# Nanobody substitutions against a Sphingomonas response regulator

Our target is a response regulator from an unclassified Sphingomonas: MKPPVSANPAGWSATATGAPRAVIVEPEDSVRRSLQLMLQGLRFAVRSFGGVALANAYARDAHVLLLAEGVFDIGGRALLSVLRESQWQGRAILVAGSPRTALAESADSAGFAAVLAKPVGRLDLLSALAKRF

Our starting nanobody, numbered sequentially along its chain, is: QVKLQESGGGLVQPGESLTLSCAVSVRGPPIVYQGWYRQAPGKQREMVASIMKDGGANYLDSVKGRFTVSRDNTKNTVKLQMNSLKPEDTAIYYCNAYVEEHPFLAEYWGQGTQVTVSS

The predicted pose of the binder on its target:
Amino acid sequence: MKPPVSANPAGWSATATGAPRAVIVEPEDSVRRSLQLMLQGLRFAVRSFGGVALANAYARDAHVLLLAEGVFDIGGRALLSVLRESQWQGRAILVAGSPRTALAESADSAGFAAVLAKPVGRLDLLSALAKRF
Amino acid sequence: QVKLQESGGGLVQPGESLTLSCAVSVRGPPIVYQGWYRQAPGKQREMVASIMKDGGANYLDSVKGRFTVSRDNTKNTVKLQMNSLKPEDTAIYYCNAYVEEHPFLAEYWGQGTQVTVSS
Repeated sequence: MKPPVSANPAGWSATATGAPRAVIVEPEDSVRRSLQLMLQGLRFAVRSFGGVALANAYARDAHVLLLAEGVFDIGGRALLSVLRESQWQGRAILVAGSPRTALAESADSAGFAAVLAKPVGRLDLLSALAKRF
Repeated sequence: QVKLQESGGGLVQPGESLTLSCAVSVRGPPIVYQGWYRQAPGKQREMVASIMKDGGANYLDSVKGRFTVSRDNTKNTVKLQMNSLKPEDTAIYYCNAYVEEHPFLAEYWGQGTQVTVSS
């Protein structure tokens, strides 16, 4: 008898070959859906979540993580710490209500490659993704 | 199963100090983050202080210089030293922890302890 093969693994589909993978952690439904649609239009395989607990299962294998400022102090720091310890090579992008000079400096030292202000436009998202990818 | 037990809350006068303690009853996966949060009546819960696995600490701007978070690994305890207390510090204070329970990041909260600074 052959060992069972997982037919429905939790996580990314093996058939997402060649597609970059993005994880979104954003509690606000409308913003989360908008970000998901924009990234899907850019040919990303996307998983989106309202909080960090389930996102952790996918983030290690993602190329991009969009993290809402609203969850950064509620689990987002812990998620980034887990990714750093695993030597994750992806890009973290902070999605904030408004960008501030102090926030940009703080985000950079926390390991974010960019900060996007809500409402997030397609061009701003493209610019944030165009940095080394 | 991780359990968090807060202690040390109470009623104090402005300018006084309190030490909150959060005992963690766990032997298991590493804790990657521990934090102190507070919620005043009519306000949203906010992070007051946090401490990472590597010891890095972060503070709410309004408590910097007055509050200090520390961890005692021998007692599995996180403490929040609160000096120069003000009436605006009145809130229920909660501790939390995040634990990596592969593949998930599990979140645990204490029950909260009341801190009241008389006006």

Every structure and binding effect I describe is computed rather than measured.

## Round 1: Y33->I/F104->L

We begin with the nanobody's Y33, in CDR1, which lies against target R77 and A78, and its F104, in CDR3, which touches target L54. Versus the starting design, Y33->I/F104->L is predicted to bind better, so we carry both forward.

Both new residues keep those partners. Target I74 now also meets binder I33, Y37 and M47, although binder M52 leaves target R77 and binder Y98 loses a hydrogen bond. Perhaps the smaller isoleucine lets the nanobody close around I74, but either substitution could be responsible.

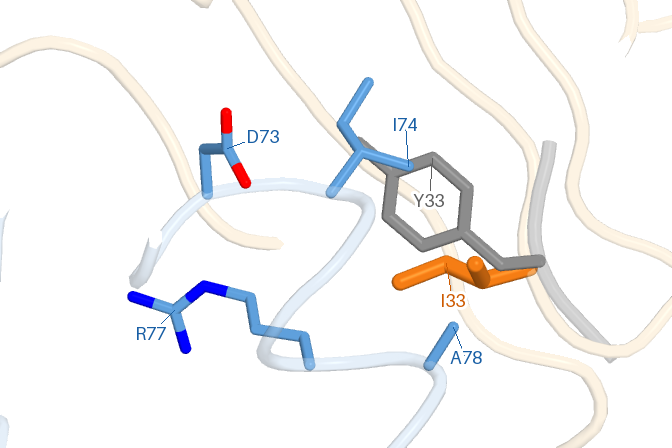
Y33->I, with the old side chain gray, the new one orange, and target D73, I74, R77 and A78 blue. Each close-up shows one of several predicted models, with close polar atoms joined by dashes; some don't hold up in repeat predictions, and the text doesn't count them.

## Round 2: N58->D/E100->H

In CDR2, N58 hydrogen-bonds to target R77. In CDR3, E100 forms a salt bridge with target R60 and contacts N56 and V82. The way I see it, this pair is a large predicted loss for binding.

D58 makes a salt bridge with R77, while H100 keeps N56 and V82 but loses R60. I suspect the new charge pair cannot replace the old one.

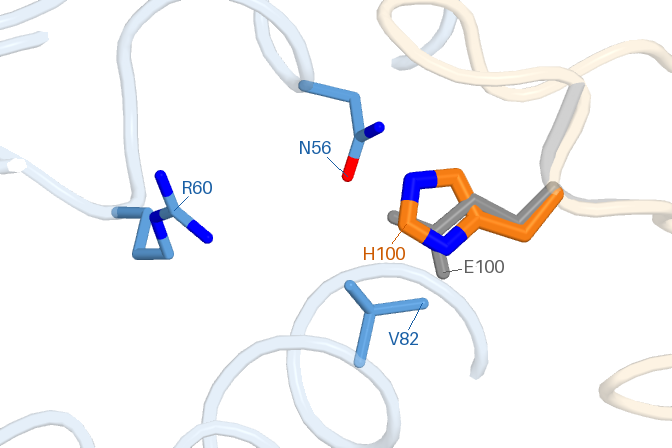
E100->H beside target N56, R60 and V82.

## Round 3: I33->H/N58->Y

The binder's I33 sits against target I74, R77 and A78, and its N58 bonds to that same arginine. The thing to know about this pair is that it greatly weakens the predicted interaction.

No reliable binding arrangement emerges, so I can only speculate: polar histidine may suit the greasy patch poorly, and tyrosine may be too long to reproduce asparagine's hydrogen bond.

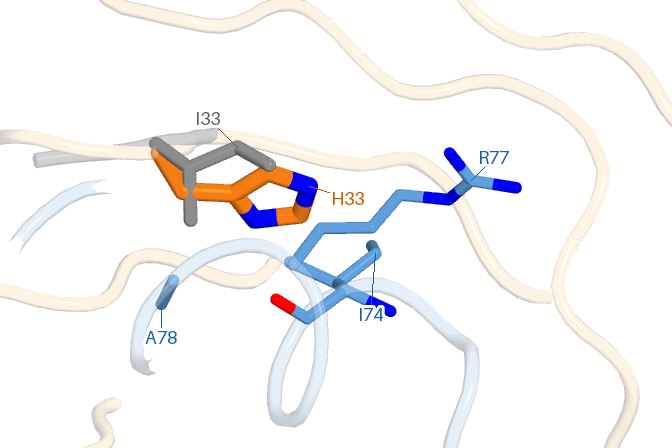
I33->H overlaid on the earlier design's pose, with target I74, R77 and A78.

## Round 4: G35->I/L104->R

G35, in CDR1, only grazes target I74, while binder L104 rests on target L54. Here's my read on the prediction: probably a large loss in affinity.

The nanobody cannot be placed with confidence. Isoleucine may crowd a spot that glycine leaves open, and arginine brings a charge to a hydrophobic contact.

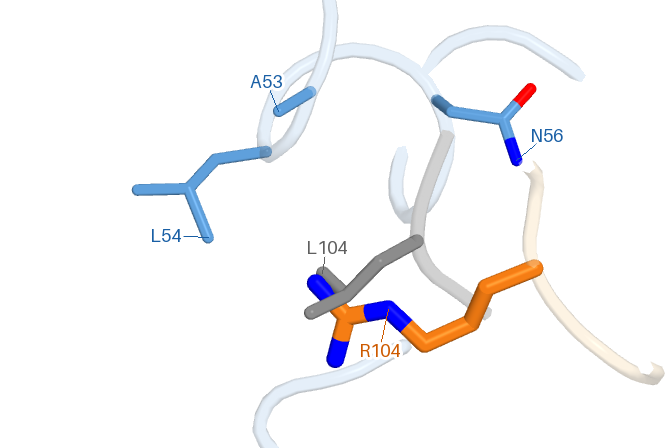
L104->R overlaid on the earlier design's pose, with target A53, L54 and N56.

## Round 5: M52->Q/P103->V

M52, in CDR2, now touches target S81. P103, in CDR3, rests on target A57 and hydrogen-bonds through its backbone to N56 and A57. Versus the best design so far, M52->Q/P103->V is predicted to bind better, and we keep both.

Q52 gains a hydrogen bond to target R84, and V103 preserves proline's contacts. An amide is a natural partner for arginine, which may explain the gain, though replacing proline could also relax the loop.

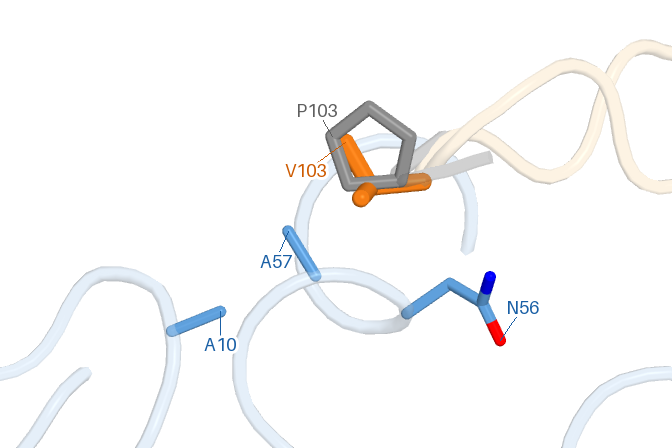
P103->V beside target A10, N56 and A57.

## Round 6: L104->F/L105->A

In CDR3, L104 touches target L54, while its neighbour L105 nestles among target V52, N56, A78 and L79 and bonds backbone to backbone with A53. The way I see it, this pair is a heavy loss for modelled binding.

There is no trustworthy structure to inspect. The starting design accommodates F104, so I suspect alanine, which would leave much of leucine's space empty.

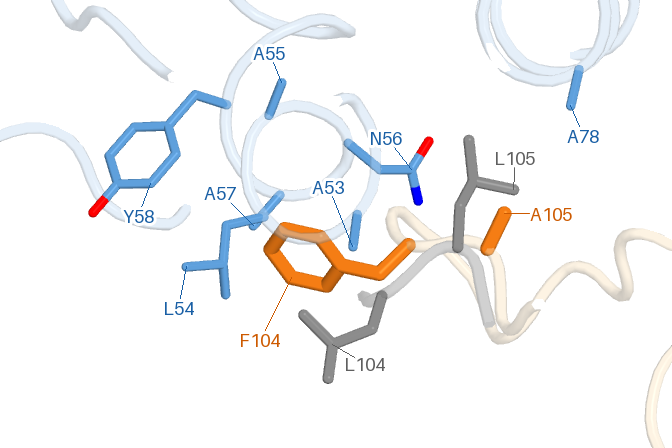
L104->F/L105->A overlaid on the earlier design's pose, with target residues including A53, L54, N56 and A78.

## Round 7: G35->S/Y98->N

Binder G35 lies at the edge of target I74, and Y98, in CDR3, covers target I74, G75 and A78. The thing to know here is that the computed interaction becomes much weaker.

How this variant would sit is unclear. Asparagine probably cannot cover the surface an aromatic ring does, and serine may add a cost of its own.

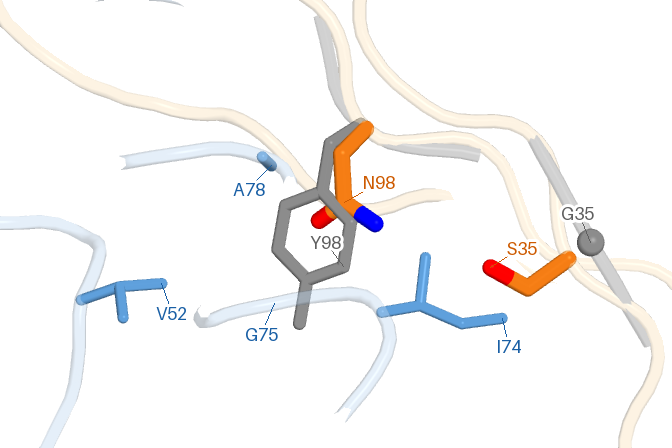
G35->S/Y98->N overlaid on the earlier design's pose, with target V52, I74, G75 and A78.

## Round 8: I33->L/S50->A

The binder's I33 and its CDR2 residue S50 both touch target I74. Here's my read on I33->L/S50->A: probably a loss in predicted affinity.

L33 keeps target R77 and A78 but lets go of I74, and A50 has no lasting contact. Framework Y37 also loses its hold on I74. I infer that this patch is sensitive to shape, even where the chemistry hardly changes.

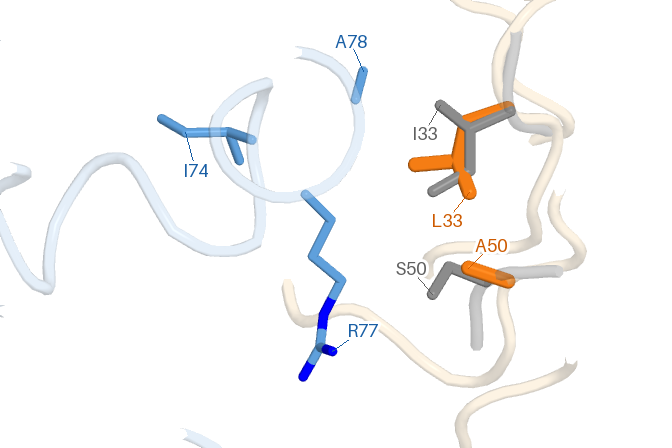
I33->L/S50->A beside target I74, R77 and A78.

## Round 9: I33->V/N96->R

N96, in CDR3, leans on target I74, while binder I33 spans target I74, R77 and A78. Versus the best design so far, this pair is expected to bind far worse.

V33 no longer reaches R77, and R96 trades I74 for a salt bridge with target D73. Apparently the new charge pair does not pay for the lost packing.

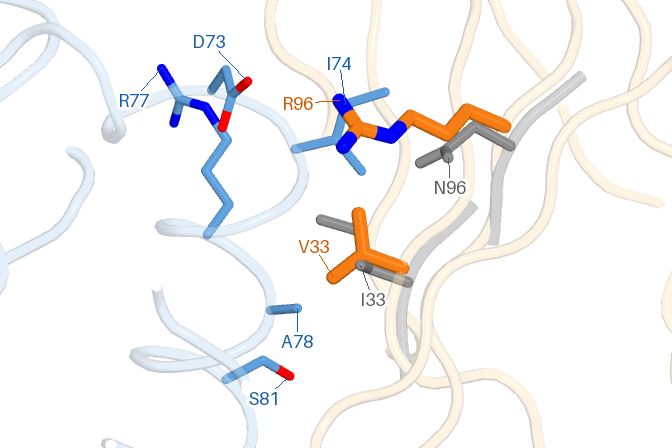
I33->V/N96->R beside target D73, I74, R77, A78 and S81.

## Round 10: L104->M/L105->V

We return to the CDR3 leucines, with L104 on target L54 and L105 among target V52, N56, A78 and L79. The way I see it, this is a large predicted loss for binding.

No dependable arrangement is found. Both replacements are hydrophobic, so shape may be the issue: valine is shorter than leucine and branches closer to the backbone.

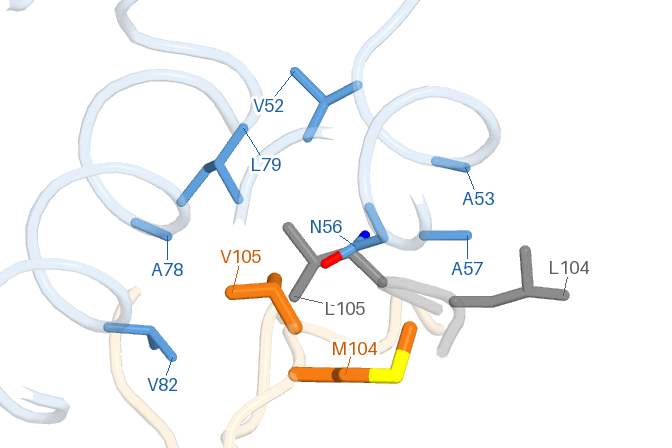
L104->M/L105->V with target residues including V52, N56, A78 and L79.

## Round 11: S50->M/L105->V

Binder L105, in its mostly hydrophobic niche, again becomes valine, now alongside a substitution at S50, which touches target I74. The thing to know is that this sharply weakens the modelled interaction.

Again the placement is uncertain. Every variant that shortens L105 fares badly, which suggests its reach matters, although none changes it alone.

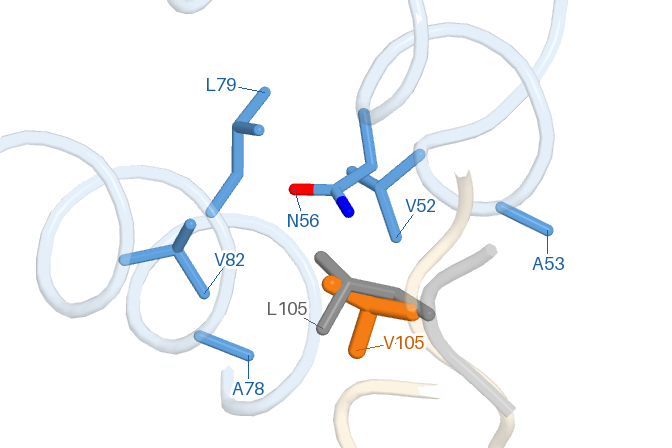
L105->V overlaid on the earlier design's pose, with target residues including V52, N56, A78 and L79.

## Round 12: S50->I/N96->S

The binder's S50 and N96 both sit against target I74. Here's my read on the computed result: probably a large drop in affinity.

I50 touches target I74 and R77, and binder Y98 picks up target V52, but S96 only brushes I74. The added contacts don't explain a loss. Crowding at position 50 or looser packing at 96 might.

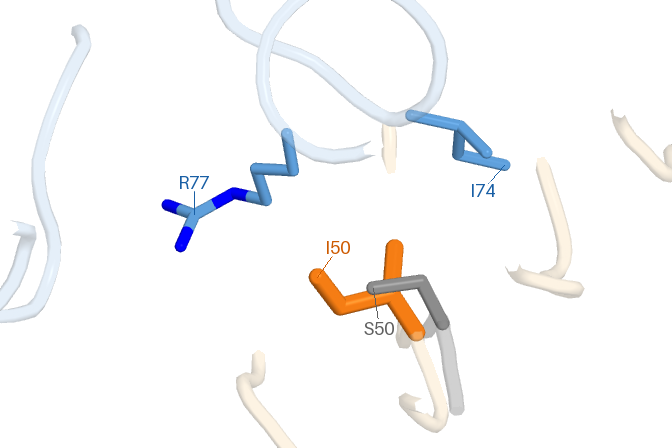
S50->I beside target I74 and R77.

## Round 13: V32->Y/N58->F

V32, in CDR1, contacts target A78 and V82, while binder N58 hydrogen-bonds to target R77. Versus the best design so far, these two aromatics are predicted to bind far worse.

Y32 leaves A78, lies along target S81, V82 and E85, and hydrogen-bonds to E85. F58 still touches R77 but cannot supply the hydrogen bond. What is given up may matter more than what is added.

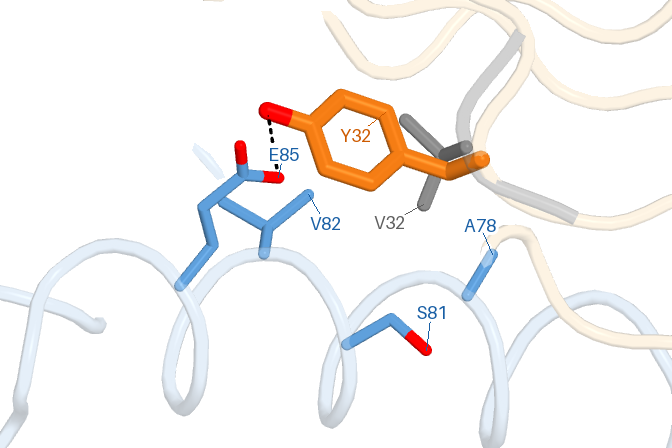
V32->Y beside target A78, S81, V82 and E85.

## Round 14: I33->L/Y98->W

The binder's I33 and Y98 share target I74 and A78 as partners. The way I see it, I33->L/Y98->W is a loss for predicted binding.

W98 retains tyrosine's contacts and adds target V52, but binder L33 and Y37 both lose I74. We see that same pattern in round 8, so I suspect the leucine, though it is never tested alone.

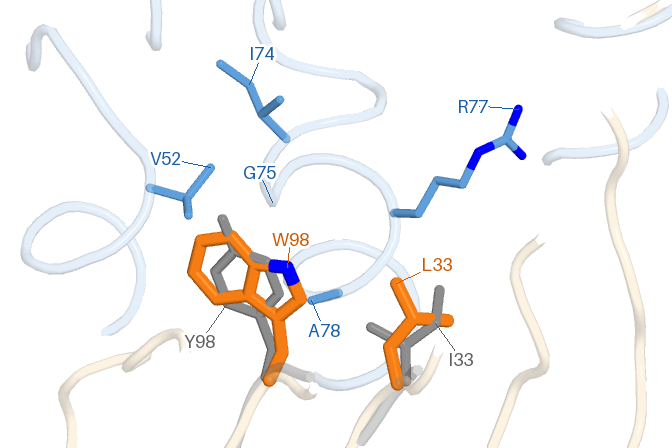
I33->L/Y98->W beside target V52, I74, G75, R77 and A78.

## Round 15: D54->E/N58->S

In CDR2, D54 has no consistent target partner, while N58 bonds to target R77. The thing to know about this pair is that it leaves the predicted interaction about the same, so we don't adopt it.

S58 preserves both the hydrogen bond and the packing, suggesting that another small, neutral, polar residue can serve. E54 approaches the like charge of target E85, with no evident net penalty for the pair.

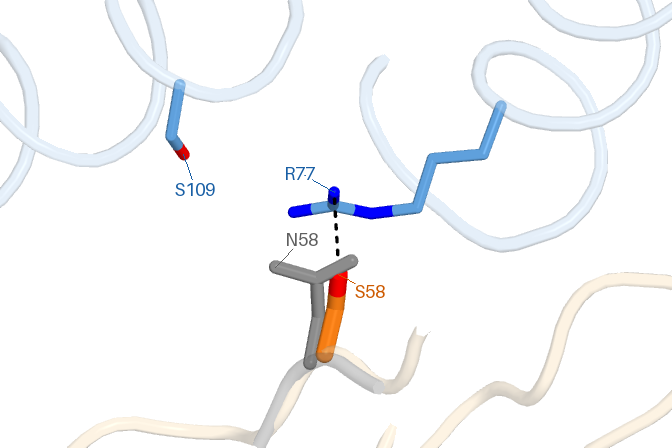
N58->S beside target R77 and S109.

## Round 16: D54->E/N96->M

Binder D54, with no steady contact, again becomes glutamate, together with a substitution at N96, which rests on target I74. Here's my read: probably a loss in modelled affinity.

E54 skims target S81, M96 stays on I74, and binder Y98 gains target V52, so the contacts offer little explanation. Since E54 appears tolerated in round 15, I tentatively suspect methionine.

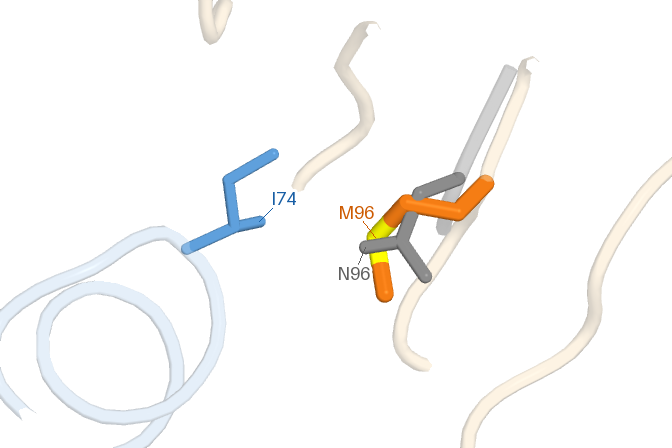
N96->M beside target I74.

## Round 17: N58->G/Y98->R

Binder N58 holds target R77, and binder Y98 lies across target I74, G75 and A78. Versus the best design so far, this variant is computed to bind much worse.

It yields no convincing complex. Glycine has no side chain to offer R77, and arginine would put a charge on a largely nonpolar surface, so either could hurt.

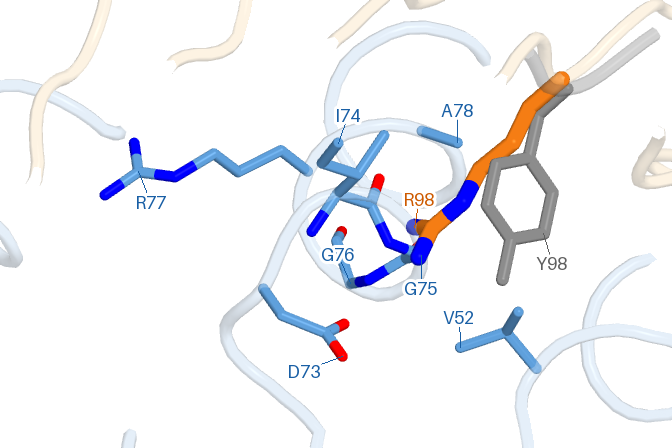
Y98->R overlaid on the earlier design's pose, with target residues including I74, G75 and A78.

## Round 18: E100->Y/L104->K

Binder E100 engages target N56, R60 and V82, and binder L104 touches target L54. The way I see it, this pair is a major predicted loss for binding.

The geometry is unresolved, but the chemistry echoes rounds 2 and 4. Removing the acid that pairs with R60, or placing a charge against L54, could each be costly.

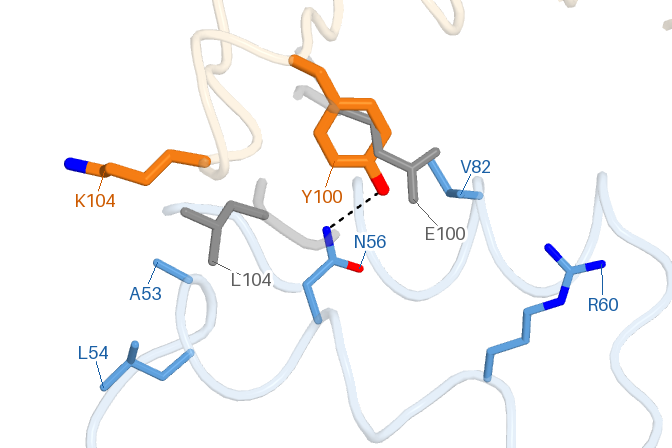
E100->Y/L104->K overlaid on the earlier design's pose, with target A53, L54, N56, R60 and V82.

## The final design: Y33->I/M52->Q/P103->V/F104->L

The best design overall combines rounds 1 and 5. Its interface is confidently modelled, and it is predicted to bind far better than the starting nanobody.

Its sequence is: QVKLQESGGGLVQPGESLTLSCAVSVRGPPIVIQGWYRQAPGKQREMVASIQKDGGANYLDSVKGRFTVSRDNTKNTVKLQMNSLKPEDTAIYYCNAYVEEHVLLAEYWGQGTQVTVSS

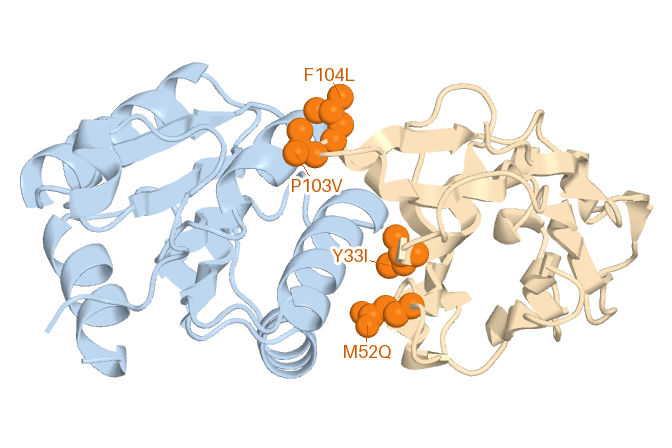
The final complex, with the target pale blue, the binder pale orange and the substituted side chains as orange spheres.

So what does this target want? Because substitutions come in pairs, my advice on single positions is inference. The predictions favor close packing around target I74, supplied by binder I33, Y37, M47, S50, N96 and Y98, with Y37 also hydrogen-bonding to target D73. They prefer isoleucine at 33, an aromatic at 98, and compact residues at 35, 50 and 96.

Nearby, they favor binder V32 against target A78 and V82, a hydrophobic residue at 104 against target L54, and leucine at 105 reaching target V52 and L79. The backbone at binder positions 103 and 105 adds hydrogen bonds.

For the target's charges, they favor an acid at binder position 100 for R60, glutamine at 52 for R84, and asparagine or serine at 58 for R77. Binder K53, never varied, pairs with target E85.

They argue against shortening binder L105, putting positive charges at 96, 98 or 104, and giving up the fit around target I74 for extra contacts elsewhere.